The target is serine O-acetyltransferase from Bifidobacterium adolescentis, an enzyme of cysteine biosynthesis; the chain used here may be only one domain of it. The binder is a 66-residue minibinder. Its starting design places two helices, joined by a very acidic linker, against a mostly helical patch of the target.

Target sequence: MRNIIKCLFIRQVRAETYCKIISRCNRNGVLKKLAIWRLATAYHILISPETKILGRIILPHPQNIVLGRGAVVEDNVTIYQDVTVGVRSFDEAKGFATPRYPVLCSGACIFAGAKIIGGIRVGNKAIVGCNAVVTHDVEDRTVVAGVPAKDIRKIVER

Starting binder sequence: SNKEKQIQKAIDSLFDQLDAMIEKIEEKKDDDDDDDDEYFDEFIEKAEKVANPFLKFLKKLLKKSK

Predicted structure:
Amino acid sequence: MRNIIKCLFIRQVRAETYCKIISRCNRNGVLKKLAIWRLATAYHILISPETKILGRIILPHPQNIVLGRGAVVEDNVTIYQDVTVGVRSFDEAKGFATPRYPVLCSGACIFAGAKIIGGIRVGNKAIVGCNAVVTHDVEDRTVVAGVPAKDIRKIVER
Amino acid sequence: SNKEKQIQKAIDSLFDQLDAMIEKIEEKKDDDDDDDDEYFDEFIEKAEKVANPFLKFLKKLLKKSK
């Protein structure tokens, strides 16, 4: 029993460590390329070489995650399984809008199955609910959910 | 092919080493210490010493494979 729980924990630590390698190593470094490869092959976590990981990523269930080209992930961002970031919007794919890079700001929490579409900003300490389809910027400390995602409430300090 | 299997075995061995090194740094962390970057920096130095020669070996192998 204890060995099974420890194995699950070490799997999370390994995936997060490979993400930390991507954050700390230069773009063309061998170790960064190997980390991207390991995450893709062992965890089904796809991180573009152009993705910028600026701090700690927390991966409670490290599997089936896509961080698309040029995505920016700031510090202490939590990303659950089955999350996709950087899917082009319909307007971007059709040429009606210039593609921009998505930004997941510090402390944001992206729950399982959420899709972040287009070059939008998910604000500091924002919460994206399970299976939400987010097509517009999310303000700081705001909870969004649904398809398409809408504001549910603000997170108050008190 | 034999070459592909040889490459795959080398890749698997490299990642077995990296995974083991990650486990070692996790064992060294103190419960009270939220910021153990010094262990990570030591890990990076050791990991690059393993990874750089592996990449050079792989490039030579692929270049000679025609």

The patch mixes greasy residues (F9, I10, V13, V30, L31, L34, W37) with basic ones (R14, K20, R24, R38). Binder helix 1 sets I11, L14 and F15 against the target's W37, L34 and R38, while D19, I22 and E23 lie around the target's R14, T17 and Y18. Binder helix 2 brings D37, F40 and D41 to the target's K20 and R24, and F43, I44, A47 and L55 to its I21, V30 and L31. Everything below, the structures as well as the binding outcomes, comes from a structure prediction model, not from an experiment. Each mutant is compared with the baseline, meaning the best design so far, and replaces it only if it scores above it.

The first mutant carries L14F. L14 is on helix 1 of the binder, where it packs against the target's L34. Predicted affinity is higher, and F14 becomes part of the baseline. The new side chain still sits on L34, and the neighboring L18 now reaches the target's Y18, although E26 loses F9 and F40 loses T17. The likely benefit is size: a phenylalanine offers the target's greasy surface more to pack against than a leucine does.

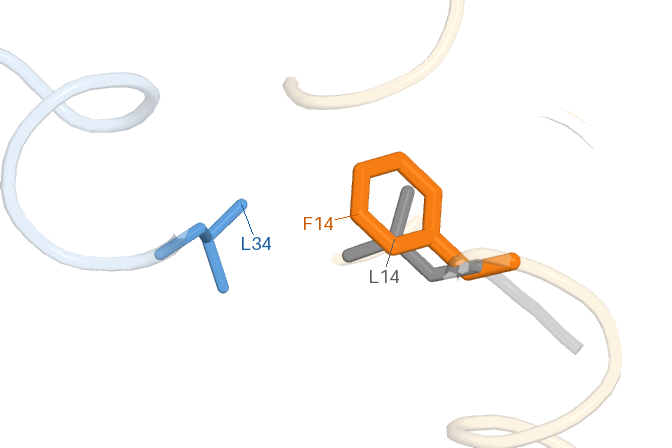
L14F on the binder beside the target's L34, with the old side chain in gray, the new one in orange and the target residue in blue. Only one of the repeated predictions is pictured each time, with dashes for its possible hydrogen bonds; only those that persist from model to model count as bonds in the text.

The next mutant has I44L, on helix 2, where I44 rests on the target's L31. It scores level with the baseline, so I44 stays. L44 makes only light contact with the target's I21, R24, C25 and L31, while the binder's D41 picks up a salt bridge with R24. Isoleucine and leucine are equally greasy and nearly the same size, which probably explains the small effect.

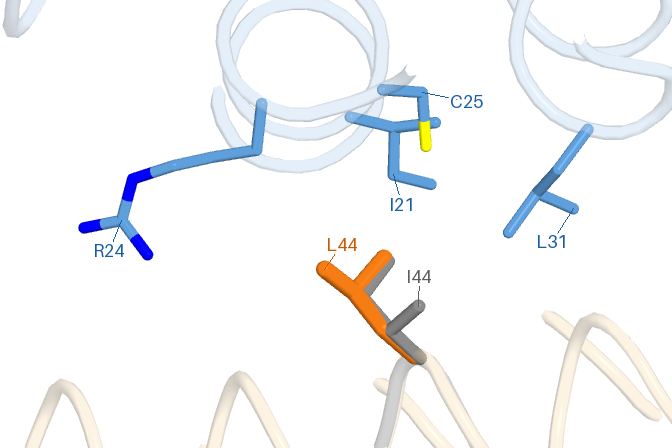
I44L on the binder, with the target's I21, R24, C25 and L31.

D37E lengthens an acidic side chain at the start of helix 2. In the baseline, D37 forms a salt bridge with the target's R24. Predicted affinity is essentially unchanged, and D37 is kept. E37 pairs with both K20 and R24, and E26 regains its contact with the target's F9, yet neither gain shows in the ranking. The negative charge is there in both versions, and that may be what counts.

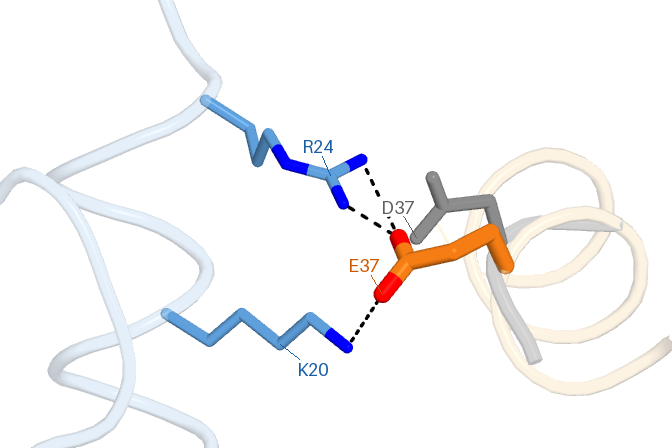
D37E on the binder, with the target's K20 and R24.

E23D does the reverse on helix 1, shortening an acid. E23 makes only glancing contact with the target's I10 and R14. The mutant scores above the baseline, and D23 is carried forward. D23 forms a salt bridge with R14, and the binder's D19 gains one with the same arginine. Firmer pairing of opposite charges is the probable reason.

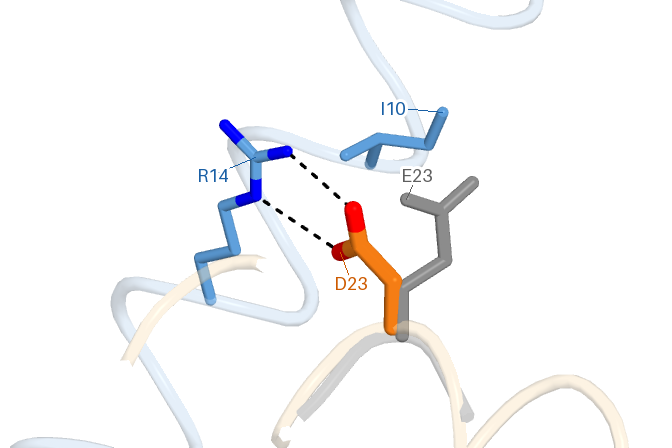
E23D on the binder, with the target's I10 and R14.

I11L sits near the start of helix 1, where I11 packs against the target's W37. This substitution leaves predicted affinity about where it was, and the baseline keeps I11. L11 touches W37 more lightly, and D41 again pairs with the target's R24. Here too, one greasy side chain stands in for another of similar size, so a small effect is plausible.

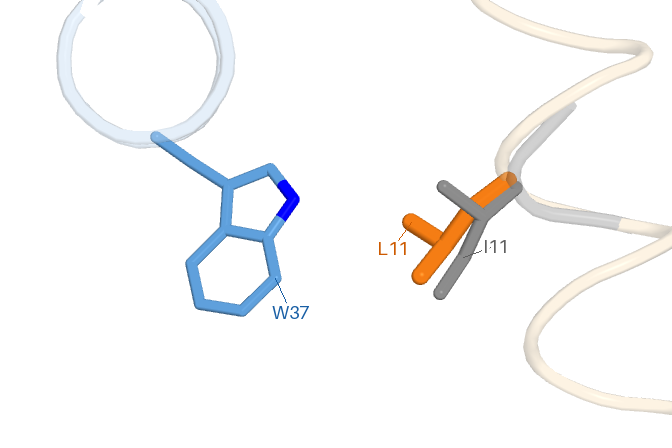
I11L on the binder, with the target's W37.

F15K replaces an aromatic residue on helix 1 with a positively charged one. F15 lies among the target's Y18, L34, W37 and R38. Predicted affinity is far lower, and F15 stays. The model no longer settles on a reliable way for the two chains to dock, so K15 has no contacts worth reading. Lysine gives up the aromatic packing and brings a positive charge toward R38, which is also positive; either could contribute.

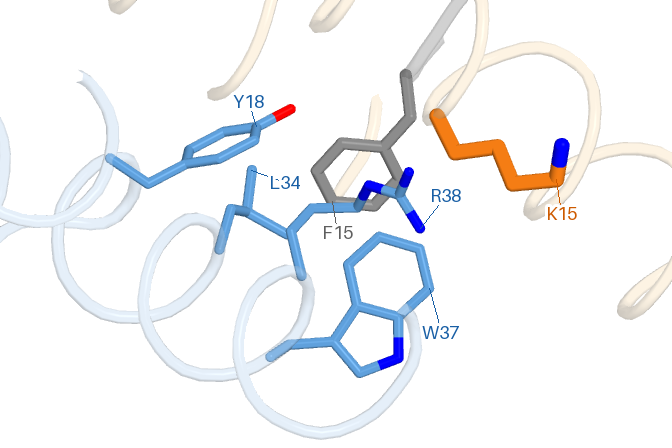
F15K on the binder, with the target's Y18, L34, W37 and R38.

Four substitutions come together in the next mutant: L18V, E26Y, F40E and F54L. In the baseline, L18 packs on the target's Y18, E26 on V13, F40 on K20, I21 and R24, and F54 on L34. The combination scores far below the baseline, and none of it is kept. V18 still meets Y18, Y26 spreads over F9, I10 and V13, and L54 only grazes L34. E40 forms salt bridges with K20 and R24 but loses I21. Swapping a greasy contact for charge at position 40 may be costly, but the four changes are not separated, and several of the new contacts look favorable.

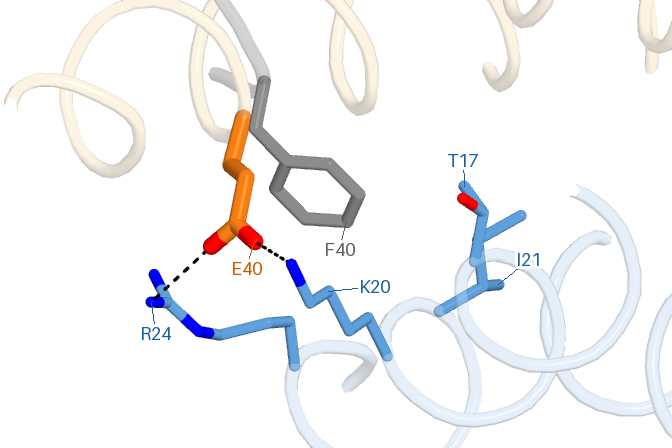
F40E on the binder, with the target's T17, K20, I21 and R24.

Another group of four follows: K9Q, I25L, D36E and E48T. K9 and I25 have no lasting contact with the target, D36 lightly touches its K20, and E48 packs on its L31. Predicted affinity is higher, and all four substitutions join the baseline. Q9 and E36 make no steady contact, L25 brushes T17, and T48 lies lightly against N28 and L31. The binder's K29 also comes close to K20, a pairing of like charges that should not help. The contacts don't account for the gain, and it can't be assigned to any one of the four.

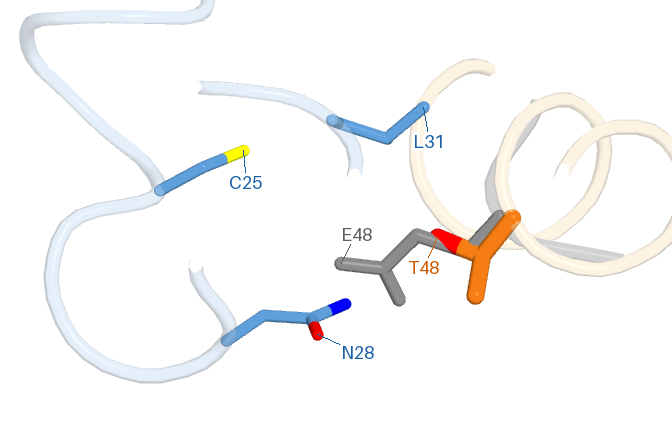
E48T on the binder, with the target's C25, N28 and L31.

D37E is now tested on the updated baseline, where D37 still pairs with the target's R24. The two designs rank about equally, and D37 remains. As before, E37 reaches both K20 and R24. The second salt bridge again brings no visible advantage, consistent with either acid meeting the need for negative charge here.

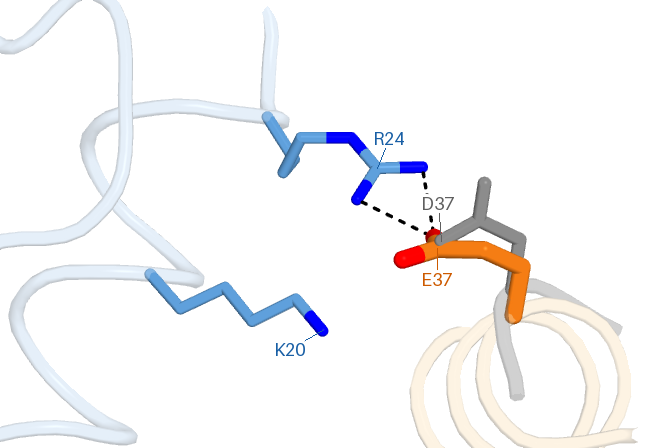
D37E on the updated binder, with the target's K20 and R24.

Q17T changes a helix 1 residue that has no steady contact with the target. The mutant is on a par with the baseline, which keeps Q17. T17 on the binder makes no steady contact either, so a small effect is unsurprising.

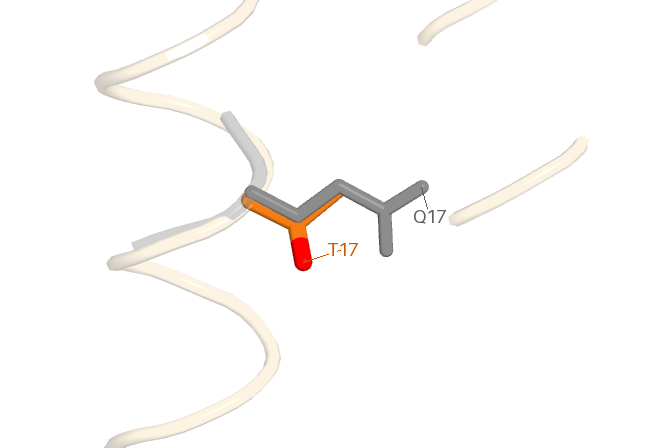
Q17T on the binder, with no target residue close enough to be drawn.

The next mutant combines F15A, I22R, D23Q and F40H. F15 packs on the target's L34, W37 and R38; I22 on R14, T17 and Y18; F40 on K20, I21 and R24; and D23 holds a salt bridge with R14. Predicted affinity drops steeply, and the baseline is unchanged. No dependable docked arrangement emerges, so the new side chains can't be placed. Together the substitutions remove greasy bulk and an acid, and they add a positive charge near the target's R14. That would plausibly weaken binding, though the share of each is unknown.

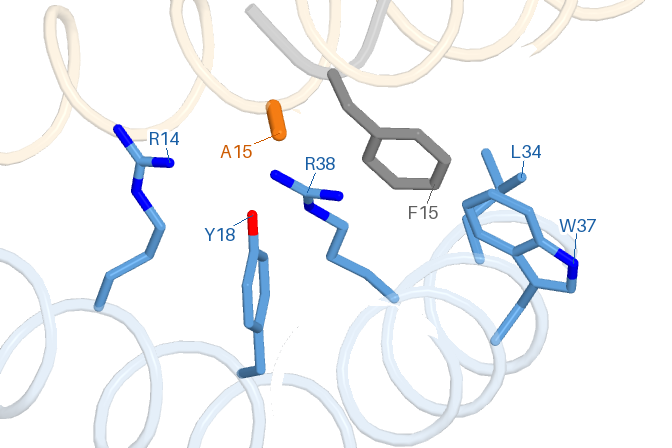
F15A on the binder, with the target's R14, Y18, L34, W37 and R38.

I44L returns on the updated baseline, where I44 packs on the target's C25 and L31. Once more the difference in predicted affinity is negligible, and I44 is retained. L44 spreads light contacts over I21, R24, C25 and L31. The position seems to accept either of these similar greasy side chains.

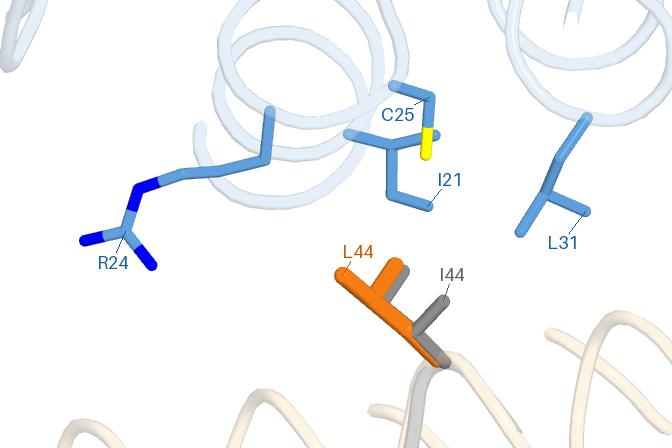
I44L on the updated binder, with the target's I21, R24, C25 and L31.

I22L, L25V, F43Y and A47I are made together. I22 packs on the target's R14, T17 and Y18, L25 brushes T17, F43 packs on I21, and A47 rests on L31. The mutant scores far below the baseline and is set aside. L22 keeps T17 and Y18 and adds I21 but loses R14; V25 and Y43 have no steady contact; I47 stays on L31. Y43 adds a polar hydroxyl and loses I21, which may matter, but the group gives no way to tell which substitution does the harm.

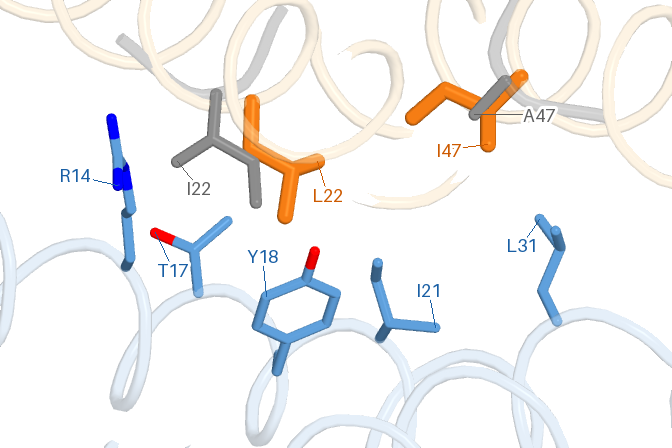
I22L and A47I on the binder, with the target's R14, T17, Y18, I21 and L31.

Another mutant carries I11S, F15D, F40W and F43I. I11 packs on the target's W37, F15 on L34, W37 and R38, F40 on K20, I21 and R24, and F43 on I21. Predicted affinity is much lower, and all four original residues stay. The model finds no trustworthy placement for the binder. Small, polar S11 and charged D15 both take greasy surface away from the W37 region, a likely weakness, but the effects of W40 and I43 can't be separated from theirs.

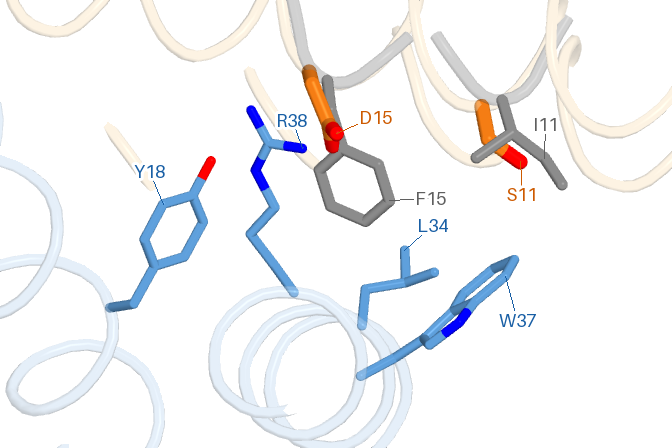
I11S and F15D on the binder, laid onto the earlier design's pose, with the target's Y18, L34, W37 and R38.

F14A, L18Y, D19I and A51T form the next set. F14 packs on the target's L34 and L18 on Y18. D19 packs on R14, makes salt bridges with R14 and R38, and hydrogen-bonds to Y18. A51 lightly touches V30, L31 and L34. The result falls far below the baseline, which stands. Again the docked position is too uncertain to assign new contacts. Losing the bulk of F14 and the charge of D19 would both be expected to hurt, but neither is tested alone here.

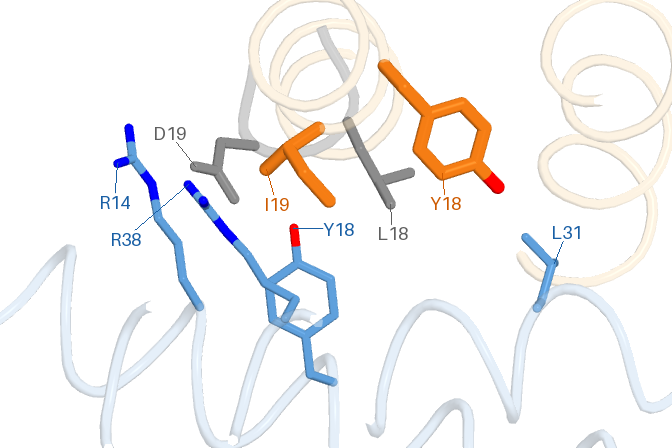
L18Y and D19I on the binder, laid onto the earlier design's pose, with the target's R14, Y18, L31 and R38.

E26H alters a helix 1 residue that packs on the target's V13. Predicted affinity barely moves, and E26 is kept. H26 still packs on V13 and adds a hydrogen bond to T17. The shared V13 contact may explain why the two rank alike; the extra bond earns no clear gain.

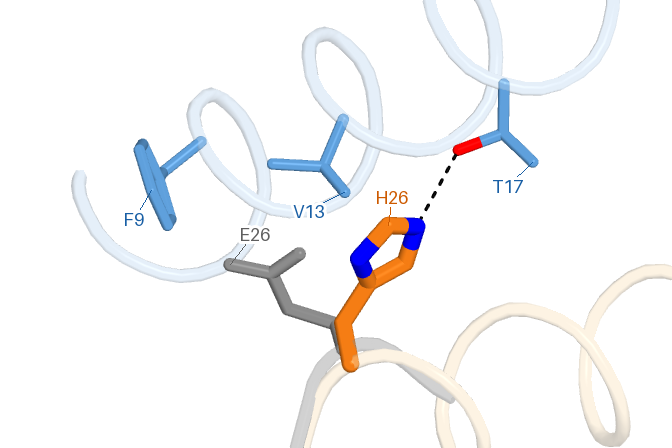
E26H on the binder, with the target's F9, V13 and T17.

S13E places an acid on helix 1 where S13 has no steady contact with the target. The mutant matches the baseline closely, and S13 stays. E13 finds no steady partner either, so its added charge probably has little to act on.

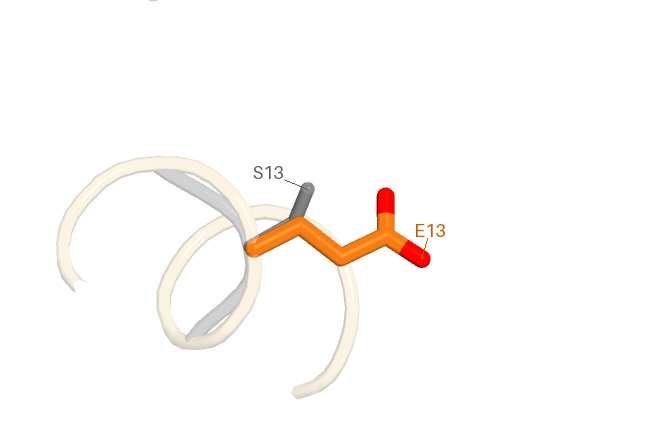
S13E on the binder, with no target residue close enough to be drawn.

D23S removes the acid that forms a salt bridge with the target's R14. The mutant scores below the baseline, a plain loss, and D23 stays. S23 keeps a hydrogen bond to R14 but has no charge to offer it, which is the likely reason for the drop.

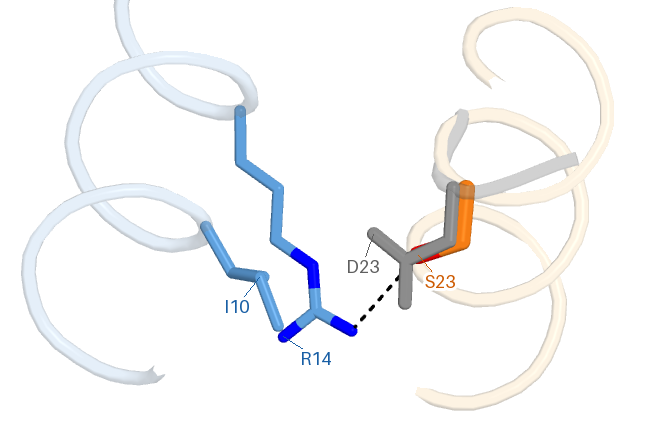
D23S on the binder, with the target's I10 and R14.

The best design overall therefore combines L14F and E23D with K9Q, I25L, D36E and E48T, and its predicted affinity is far higher than that of the starting design.

Final binder sequence: SNKEKQIQQAIDSFFDQLDAMIDKLEEKKDDDDDDEDEYFDEFIEKATKVANPFLKFLKKLLKKSK

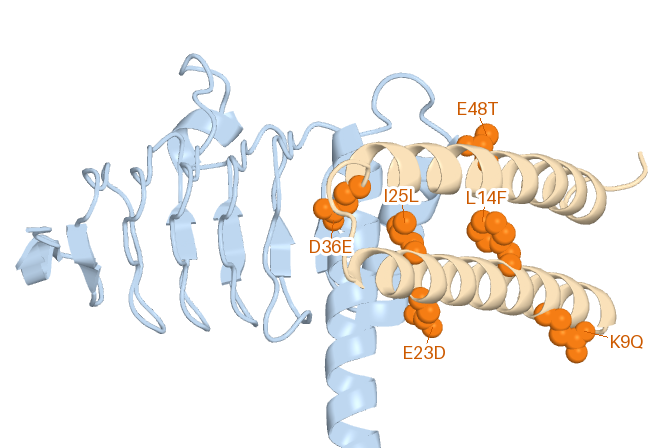
The whole final complex, with the target in pale blue, the binder in pale orange and the side chains that differ from the start as orange spheres.

For this target, the predictions favor a binder that matches greasy side chains to the greasy strip and acids to the basic residues beside it. On helix 1, position 15 calls for an aromatic residue against the target's L34, W37 and R38: lysine alone is far worse, and the mutants with alanine or aspartate there also fail, though in company. Position 14 favors phenylalanine over leucine on L34. Position 11 accepts isoleucine or leucine against W37.

Charge matters most clearly at position 23, where aspartate ranks above both glutamate and serine opposite the target's R14. D19 appears to support the same basic area, but its replacement is tested only within a group. At position 37, aspartate and glutamate serve equally well near K20 and R24, so extra reach is not worth chasing.

On helix 2, position 44 takes isoleucine or leucine beside L31. F40 and F43 cover the target's I21, and every mutant that changes either one scores far lower; since each also carries other substitutions, keeping both is prudent rather than proven. The same caution applies to I22 on helix 1. Positions 13 and 17 tolerate the changes tried, as does 26 when glutamate becomes histidine, so they offer little leverage. What to avoid above all is a positive charge at position 15, and, with less certainty, the loss of several greasy contacts at once.